Interviewer: A glycine, the one residue with no side chain, sits among leucines and a methionine on a helical face of our target, an anti-sigma factor antagonist from Gammaproteobacteria.

The target sequence is: MPVQVSPMDTKDQSIVVSVSGRFDYSVHKEFRNSYIDVNARSYRVDLSKAEYMDSSALGMLLLLKEHADKSSATINICHPQPMVRKVLEIANFNRFFKIS

The starting binder, a nanobody, is: EVQLVESGGGLVQPGGSLRLSCAASGFTFDPFVMSWVRQAPGKGLEWIGRIDYNGRTNYNPSLQSLVTISRDNSKNTLYLQMNSLRAEDTATYYCARDLFFRPGSYDYWGQGTTVTVSS

Predicted structure:
């Protein structure tokens, strides 16, 4: 499953969206569907198993941020592998997302 | 709601210069890639160029010598500077929010501002 979403954690009202393999346009429907009907306080994007990421994925992350901003939710990008971290760094995404 | 409003169009003589603005509201402007696109009367859409979150630009090669795209993130504003204008540059000019999914894939557009290059 290239995109998986956790049940909402009732303790902190968070969800985790996990992307495996390629984070590119091929997963855009699955990625959008993971959050579009969710109203969480915190969105975590787990990229620990994402082996590839391109500019279309950056756009998908921006749409998630737009969704999160509607409810003043936090958004974190978690555990990007080195090549994916480089894509995020070149895009200066640490200015707009918390990246751990 | 996302809004993009272009301004600065008008009548200009051949050889002249014009600076168009695009005021953005209803979203966090800074991280988004923005594009300028134009449509001459009776013609299809022609991509002019884009500017990313770091200010890096990419232009249509046929227009590269005539245009400069810039942005002021503190004012949520996108700019298009056009120089050495010709009659063929007469068009409606649009700014668009570019998600970069596929060539020509924009999720929001402005209503456009018209530039007429004529003696």
């Amino acid at each position: 499953m290239p995109v998986q979403v956790s049940p909402m954690d009732t303790k902190d009202q968070s969800i985790v969206v996990s992307v495996s393999g390629r984070f590119d346009y091929s997963v855009h429907k699955e990625f959008r569907n993971s959050y579009i009907d969710v109203n969480a306080r915190s969105y975590r994007v787990d990229l620990s198993k994402a082996e590839y990421m391109d500019s279309s994925a950056l756009g998908m992350l921006l749409l998630l941020k737009e969704h999160a901003d509607k409810s003043s939710a936090t958004i974190n990008i978690c555990h990007p592998q080195p090549m994916v971290r480089k894509v995020l760094e070149i895009a200066n995404f640490n200015r707009f997302f918390k990246i751990s | 709601e996302v809004q993009l409003v272009e301004s600065g169009g008008g009548l200009v003589q051949p050889g002249g210069s014009l600076r168009l603005s695009c005021a953005a509201s209803g979203f966090t402007f800074d991280p988004f890639v923005m594009s300028w696109v134009r449509q001459a009367p009776g013609k299809g859409l022609e991509w002019i160029g884009r500017i990313d979150y770091n200010g890096r630009t990419n232009y249509n090669p046929s227009l590269q010598s005539l245009v400069t795209i810039s942005r002021d993130n503190s004012k949520n504003t996108l700019y298009l500077q056009m120089n050495s204008l010709r009659a063929e540059d007469t068009a409606t000019y649009y700014c668009a929010r570019d998600l970069f999914f596929r060539p020509g894939s924009y999720d929001y557009w402005g209503q456009g501002t018209t530039v007429t290059v004529s003696s």

How do they meet?

Designer: The structures and binding effects here all come from computation rather than measurement. Numbering runs sequentially along each chain, without an antibody scheme. The binder's CDR1 loop rests against target Leu62 and Phe96, and CDR2 hydrogen-bonds to the backbone of target Ile90. CDR3 covers that glycine, Gly59, and its neighbours, extending to target Tyr25 and Glu66. Each candidate is built on the template, meaning the best design so far, and compared with it.

Interviewer: Would Asp30→Tyr/Arg97→Pro be a step backward for this binder?

Designer: Yes, predicted binding worsens. In the template, Asp30 lies against target Phe96, and Arg97, at the base of CDR3, forms a salt bridge with target Glu66. The candidate has no reliable modelled placement. Proline removes the charge and constrains the backbone, but neither mutation can be blamed separately.

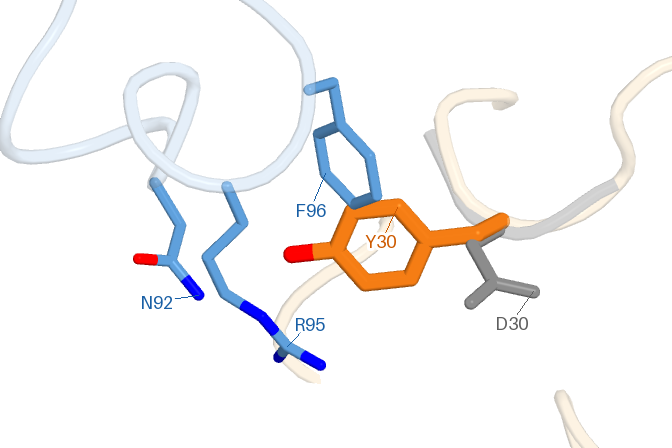
Asp30→Tyr overlaid on the template's pose near target Asn92, Arg95 and Phe96, with the old side chain gray, the new one orange and target residues blue. The close-ups each come from a single predicted structure, whose polar contacts are dashed; a bond that most other predictions lack is treated as absent in the text.

Interviewer: Tell me whether Phe27→His leaves binding better or worse than the template's.

Designer: Worse, by prediction, so the starting design stays. Phe27, in CDR1, only grazes target Glu66, and the histidine version cannot be placed with confidence. So marginal a contact doesn't explain the loss.

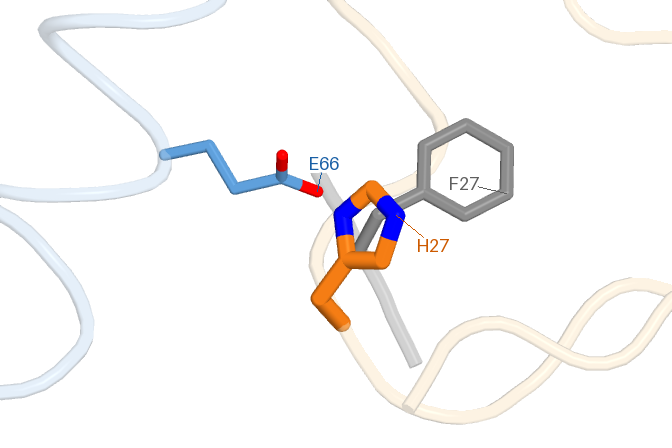
Phe27→His beside target Glu66.

Interviewer: Does Phe100→Gln make this binder stickier to the target?

Designer: Yes, it is predicted to be far stickier, and it becomes the template. Both side chains at this CDR3 position sit against target Ser55, so the contacts alone don't account for the gain. A polar amide may suit a small hydroxyl-bearing neighbour better than a bulky hydrophobic ring does.

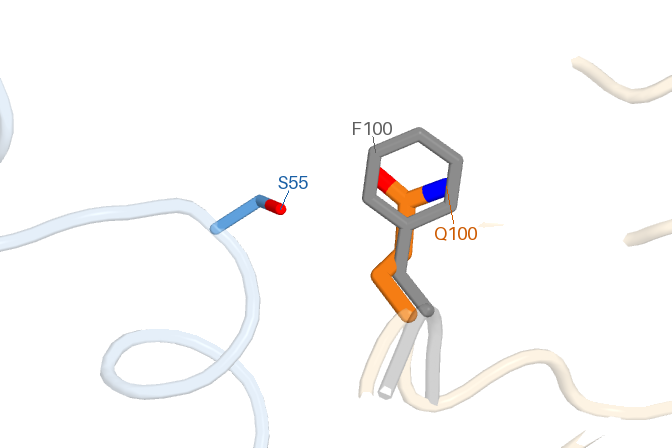
Phe100→Gln beside target Ser55.

Interviewer: How does Phe32→Val look for binding?

Designer: Very poor; modelled binding deteriorates sharply. The template's Phe32, in CDR1, leans on target Leu62, whereas the valine candidate has no dependable docking arrangement. Valine is hydrophobic too, but probably too short to reach the helix as the ring does.

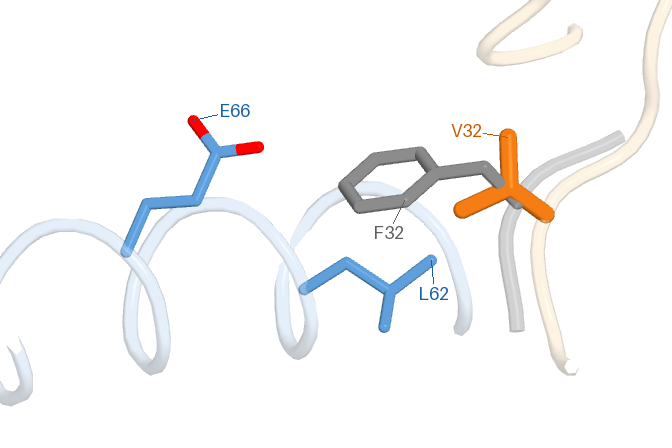
Phe32→Val with target Leu62 and Glu66.

Interviewer: Would Phe32→Met/Arg97→His be a step backward?

Designer: Yes, a large one in the predictions, and the binder's position becomes uncertain. Methionine replaces the ring on target Leu62 with a flexible chain. Histidine, shorter than arginine and mostly neutral, is an unlikely substitute in the salt bridge to target Glu66. Either mutation, or both, could be responsible.

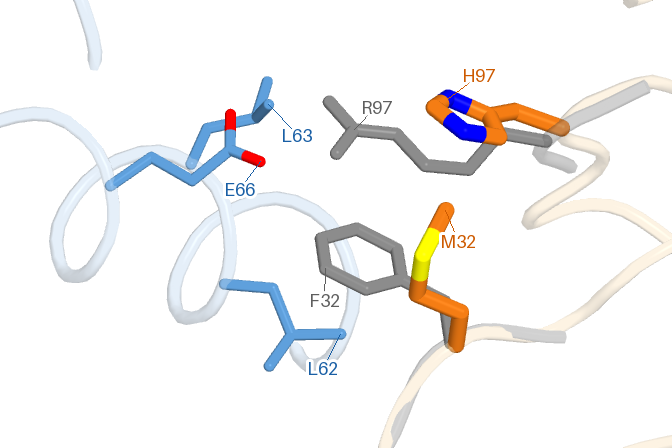
Phe32→Met/Arg97→His overlaid on the template's pose, with target Leu62, Leu63 and Glu66.

Interviewer: Does Asp107→Ile leave the binder better or worse off?

Designer: Far worse in computed binding. Asp107, in CDR3, hardly meets target Leu63, and no trustworthy complex emerges with isoleucine. The contacts don't explain this; perhaps the aspartate helps hold the loop in shape.

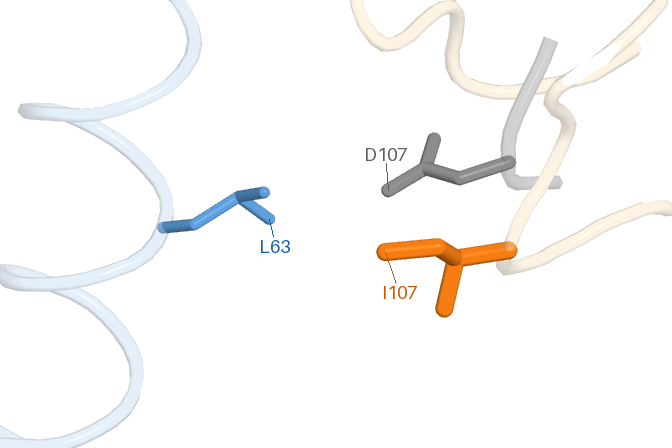
Asp107→Ile near target Leu63.

Interviewer: Is the binder stickier with Phe32→Trp?

Designer: Yes, stickier as modelled, and Trp32 joins Gln100 in the template. Phenylalanine touches target Leu62; tryptophan keeps that contact and extends to Leu63 and Glu66. Its larger ring system plausibly covers more of the helix, which fits the loss seen with little valine.

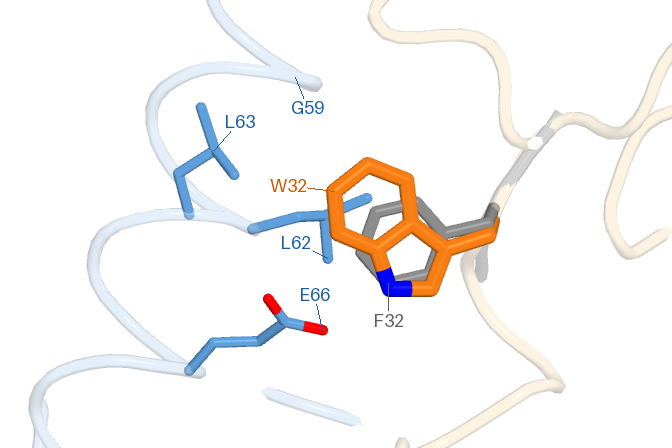
Phe32→Trp with target Gly59, Leu62, Leu63 and Glu66.

Interviewer: What is the outlook for Pro31→Val?

Designer: Poor, with a steep fall in expected binding. Proline and valine both nestle against target Leu62 and Phe96, so the contact partners offer no explanation. My inference is that proline's rigid ring holds CDR1 in a shape that fits this hydrophobic patch.

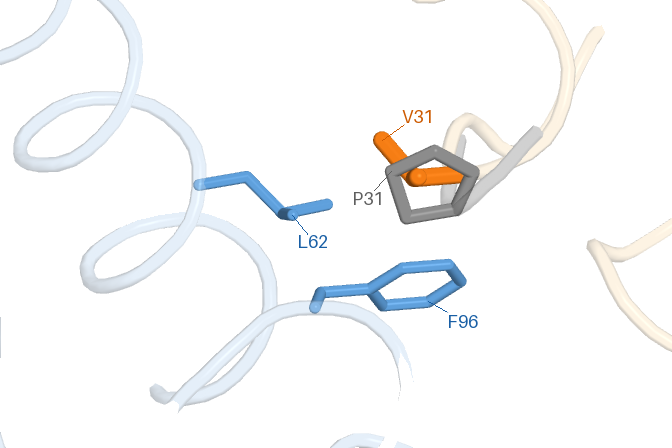
Pro31→Val with target Leu62 and Phe96.

Interviewer: Would Asn54→Tyr set the binder back?

Designer: Yes, predicted binding weakens. The template's Asn54, in CDR2, hydrogen-bonds to target Asn92 and the backbone of Ile90. Tyrosine still bonds to Asn92 and also rests against it, but loses the backbone bond. A compact polar side chain may fit this edge of the site more comfortably.

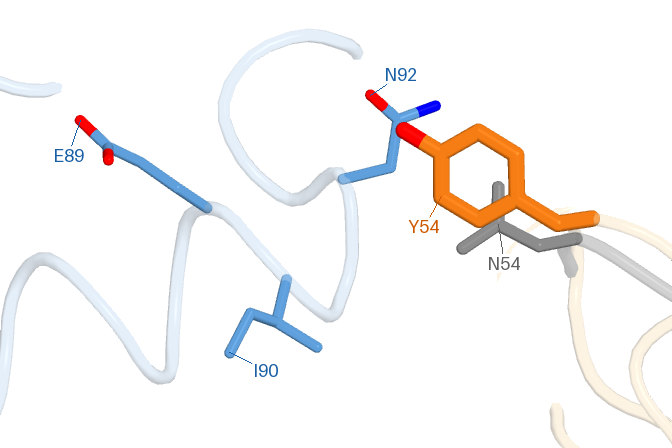
Asn54→Tyr with target Glu89, Ile90 and Asn92.

Interviewer: Tell me whether Phe101→Ile comes out better or worse.

Designer: Much worse for modelled binding. Phe101, in CDR3, lies across target Tyr25, Ser56, Gly59 and Met60, while the isoleucine candidate has no convincing placement. Glycine leaves room on a helix surface, and a flat ring probably fills that space better than a branched chain.

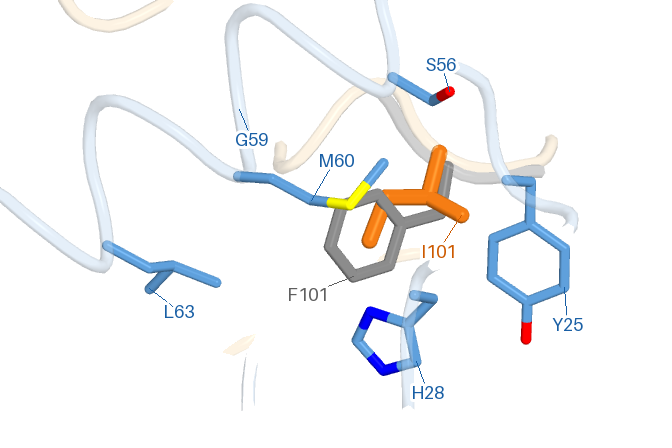
Phe101→Ile with target Tyr25, His28, Ser56, Gly59, Met60 and Leu63.

Interviewer: Does Tyr53→Arg make it stickier?

Designer: No, far less sticky, according to the prediction. Tyr53, in CDR2, rests on target Asn92, Arg95 and Phe96; arginine trades those for a contact with Ala91. Leaving Phe96 may be costly, as may bringing a positive charge near the target's Arg95.

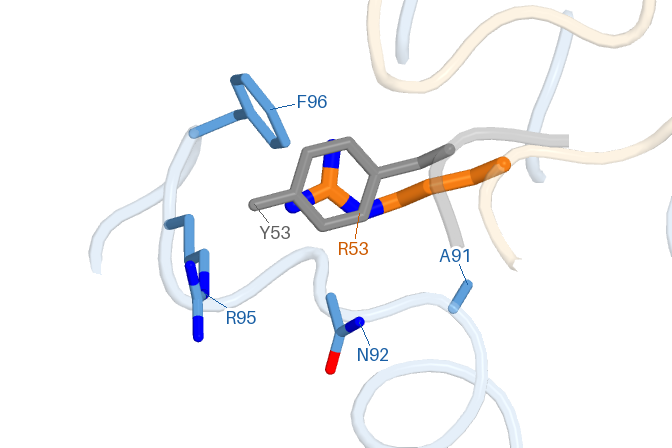
Tyr53→Arg with target Ala91, Asn92, Arg95 and Phe96.

Interviewer: How does Arg97→Leu look for binding?

Designer: Very poor; computed binding drops heavily, and the arrangement of the complex is uncertain. Leucine cannot form the arginine's salt bridge with target Glu66. Because this mutation comes alone, it shows that Arg97 itself matters, probably through its charge and reach.

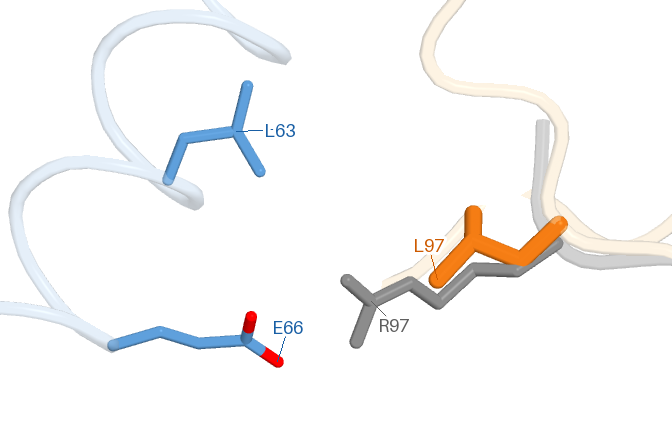
Arg97→Leu overlaid on the template's pose, with target Leu63 and Glu66.

Interviewer: Would Phe101→Gln be a step backward?

Designer: Yes, predicted binding worsens greatly. Glutamine still touches target Tyr25 and Ser56, but loses the ring's contacts with Gly59 and Met60. A polar amide seems a poor cover for that nonpolar stretch, even though the same substitution helps next door at binder position 100.

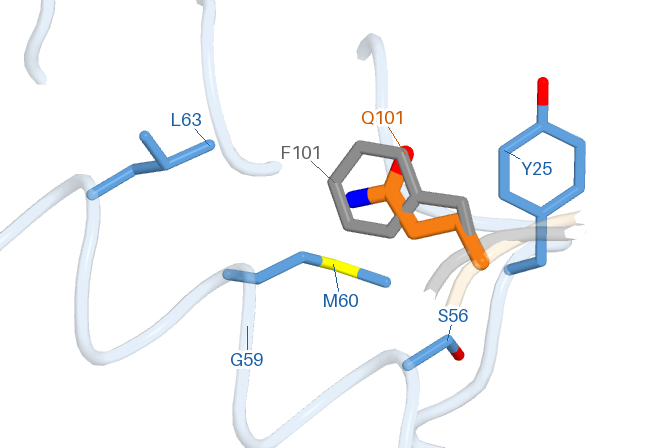
Phe101→Gln with target Tyr25, Ser56, Gly59, Met60 and Leu63.

Interviewer: Is binding better or worse with Tyr53→Asn/Asn54→Asp?

Designer: Better, as computed, and both mutations enter the template. Asn53 gives up tyrosine's contacts with target Asn92 and Arg95, keeps Phe96, and hydrogen-bonds to the backbone of Ala91. Asp54 loses the bond to the target's Ile90 backbone, retains the one to Asn92, and gains a salt bridge with Arg95. Charge pairing is an appealing explanation, but neither mutation appears alone, so the credit belongs to the pair.

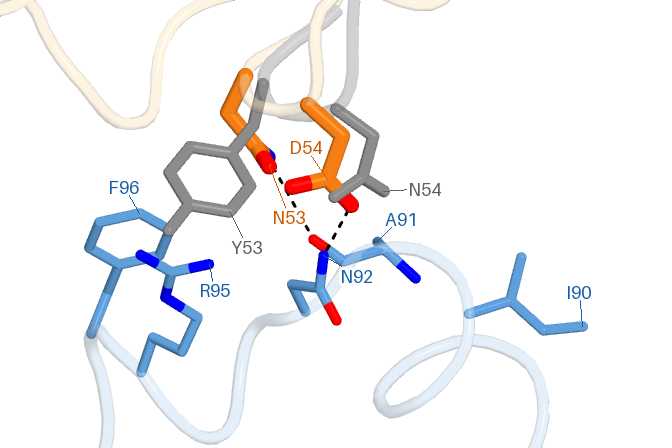
Tyr53→Asn/Asn54→Asp with target Ile90, Ala91, Asn92, Arg95 and Phe96.

Interviewer: Does Gln100→Glu/Arg102→Trp make the binder stickier?

Designer: No, it is expected to be much less sticky. Binder position 100 still meets target Ser55, and 102 still meets Tyr25, but Phe101 between them loses touch with target Gly59. The altered charge or added bulk may shift CDR3, though the mutations' effects can't be separated.

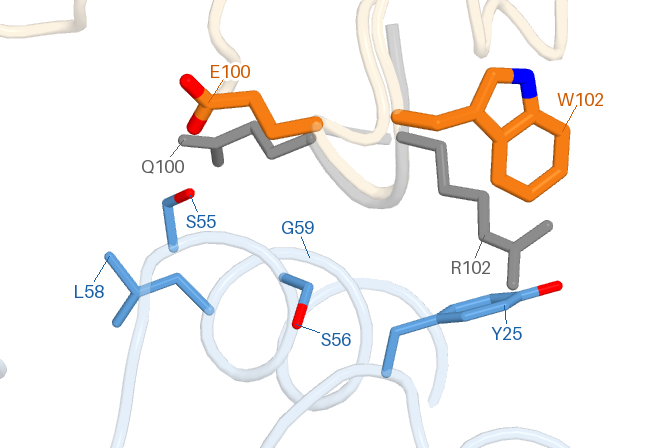
Gln100→Glu/Arg102→Trp with target Tyr25, Ser55, Ser56, Leu58 and Gly59.

Interviewer: How does Trp32→Arg/Phe101→Tyr look?

Designer: Poor; modelled binding deteriorates severely, with no reliable bound structure. Arginine puts a charge where tryptophan covers target Leu62 and Leu63, albeit near Glu66. Tyrosine adds a hydroxyl to the ring lying over target Gly59 and Met60. Either could disturb a largely nonpolar fit.

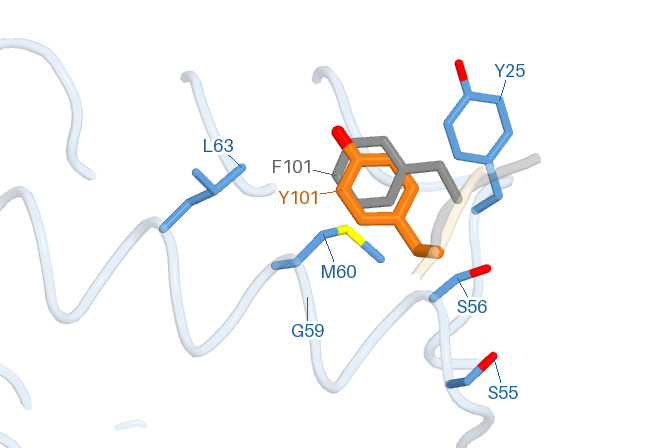
Phe101→Tyr with target Tyr25, Ser55, Ser56, Gly59, Met60 and Leu63.

Interviewer: Would Trp32→Met/Phe101→Val be a step backward?

Designer: Yes, a long way back in predicted binding, and where the candidate sits is unclear. The binder loses both the ring along target Leu62 and Leu63 and the ring over Gly59. The replacements are hydrophobic, suggesting that size and shape matter too, though each mutation's share is unknown.

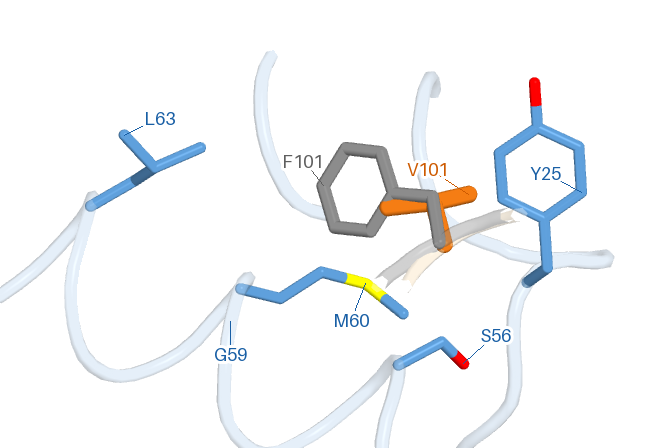
Phe101→Val overlaid on the template's pose, with target Tyr25, Ser56, Gly59, Met60 and Leu63.

Interviewer: Which design comes out best overall?

Designer: The one carrying Phe32→Trp/Tyr53→Asn/Asn54→Asp/Phe100→Gln. It is predicted to bind far better than the start, and its interface is modelled with confidence.

Its sequence is: EVQLVESGGGLVQPGGSLRLSCAASGFTFDPWVMSWVRQAPGKGLEWIGRIDNDGRTNYNPSLQSLVTISRDNSKNTLYLQMNSLRAEDTATYYCARDLQFRPGSYDYWGQGTTVTVSS

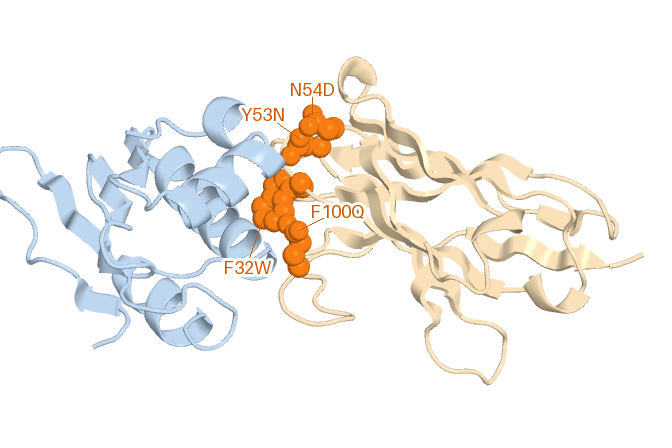
The whole final complex, with the target pale blue, the binder pale orange and side chains that differ from the start as orange spheres.

Interviewer: So what does this target want from a binder?

Designer: The predictions favor aromatic rings against its helix: binder Phe101 over target Gly59 and Met60, and binder Trp32 along Leu62, Leu63 and Glu66. Beside them, they favor the binder's Pro31 against target Leu62 and Phe96, and its long, positive Arg97 paired with target Glu66.

Around that core, they favor polar side chains. Neutral Gln100 suits target Ser55, and the compact Asn53 and Asp54 together suit the stretch from target Ala91 to Phe96, with the acid facing Arg95. The binder's Asp30, Leu99 and Arg102 touch target Phe96, Leu63 and Tyr25 respectively, and its Arg56 bonds to the Ile90 backbone, but no candidate isolates their contributions.

The predictions argue against shrinking the binder's ring at 32, replacing the ring at 101, removing Pro31 or Arg97, and placing arginine at 53 or tyrosine at 54. They also favor keeping binder Phe27 and Asp107, which seem to matter despite scarcely meeting the target.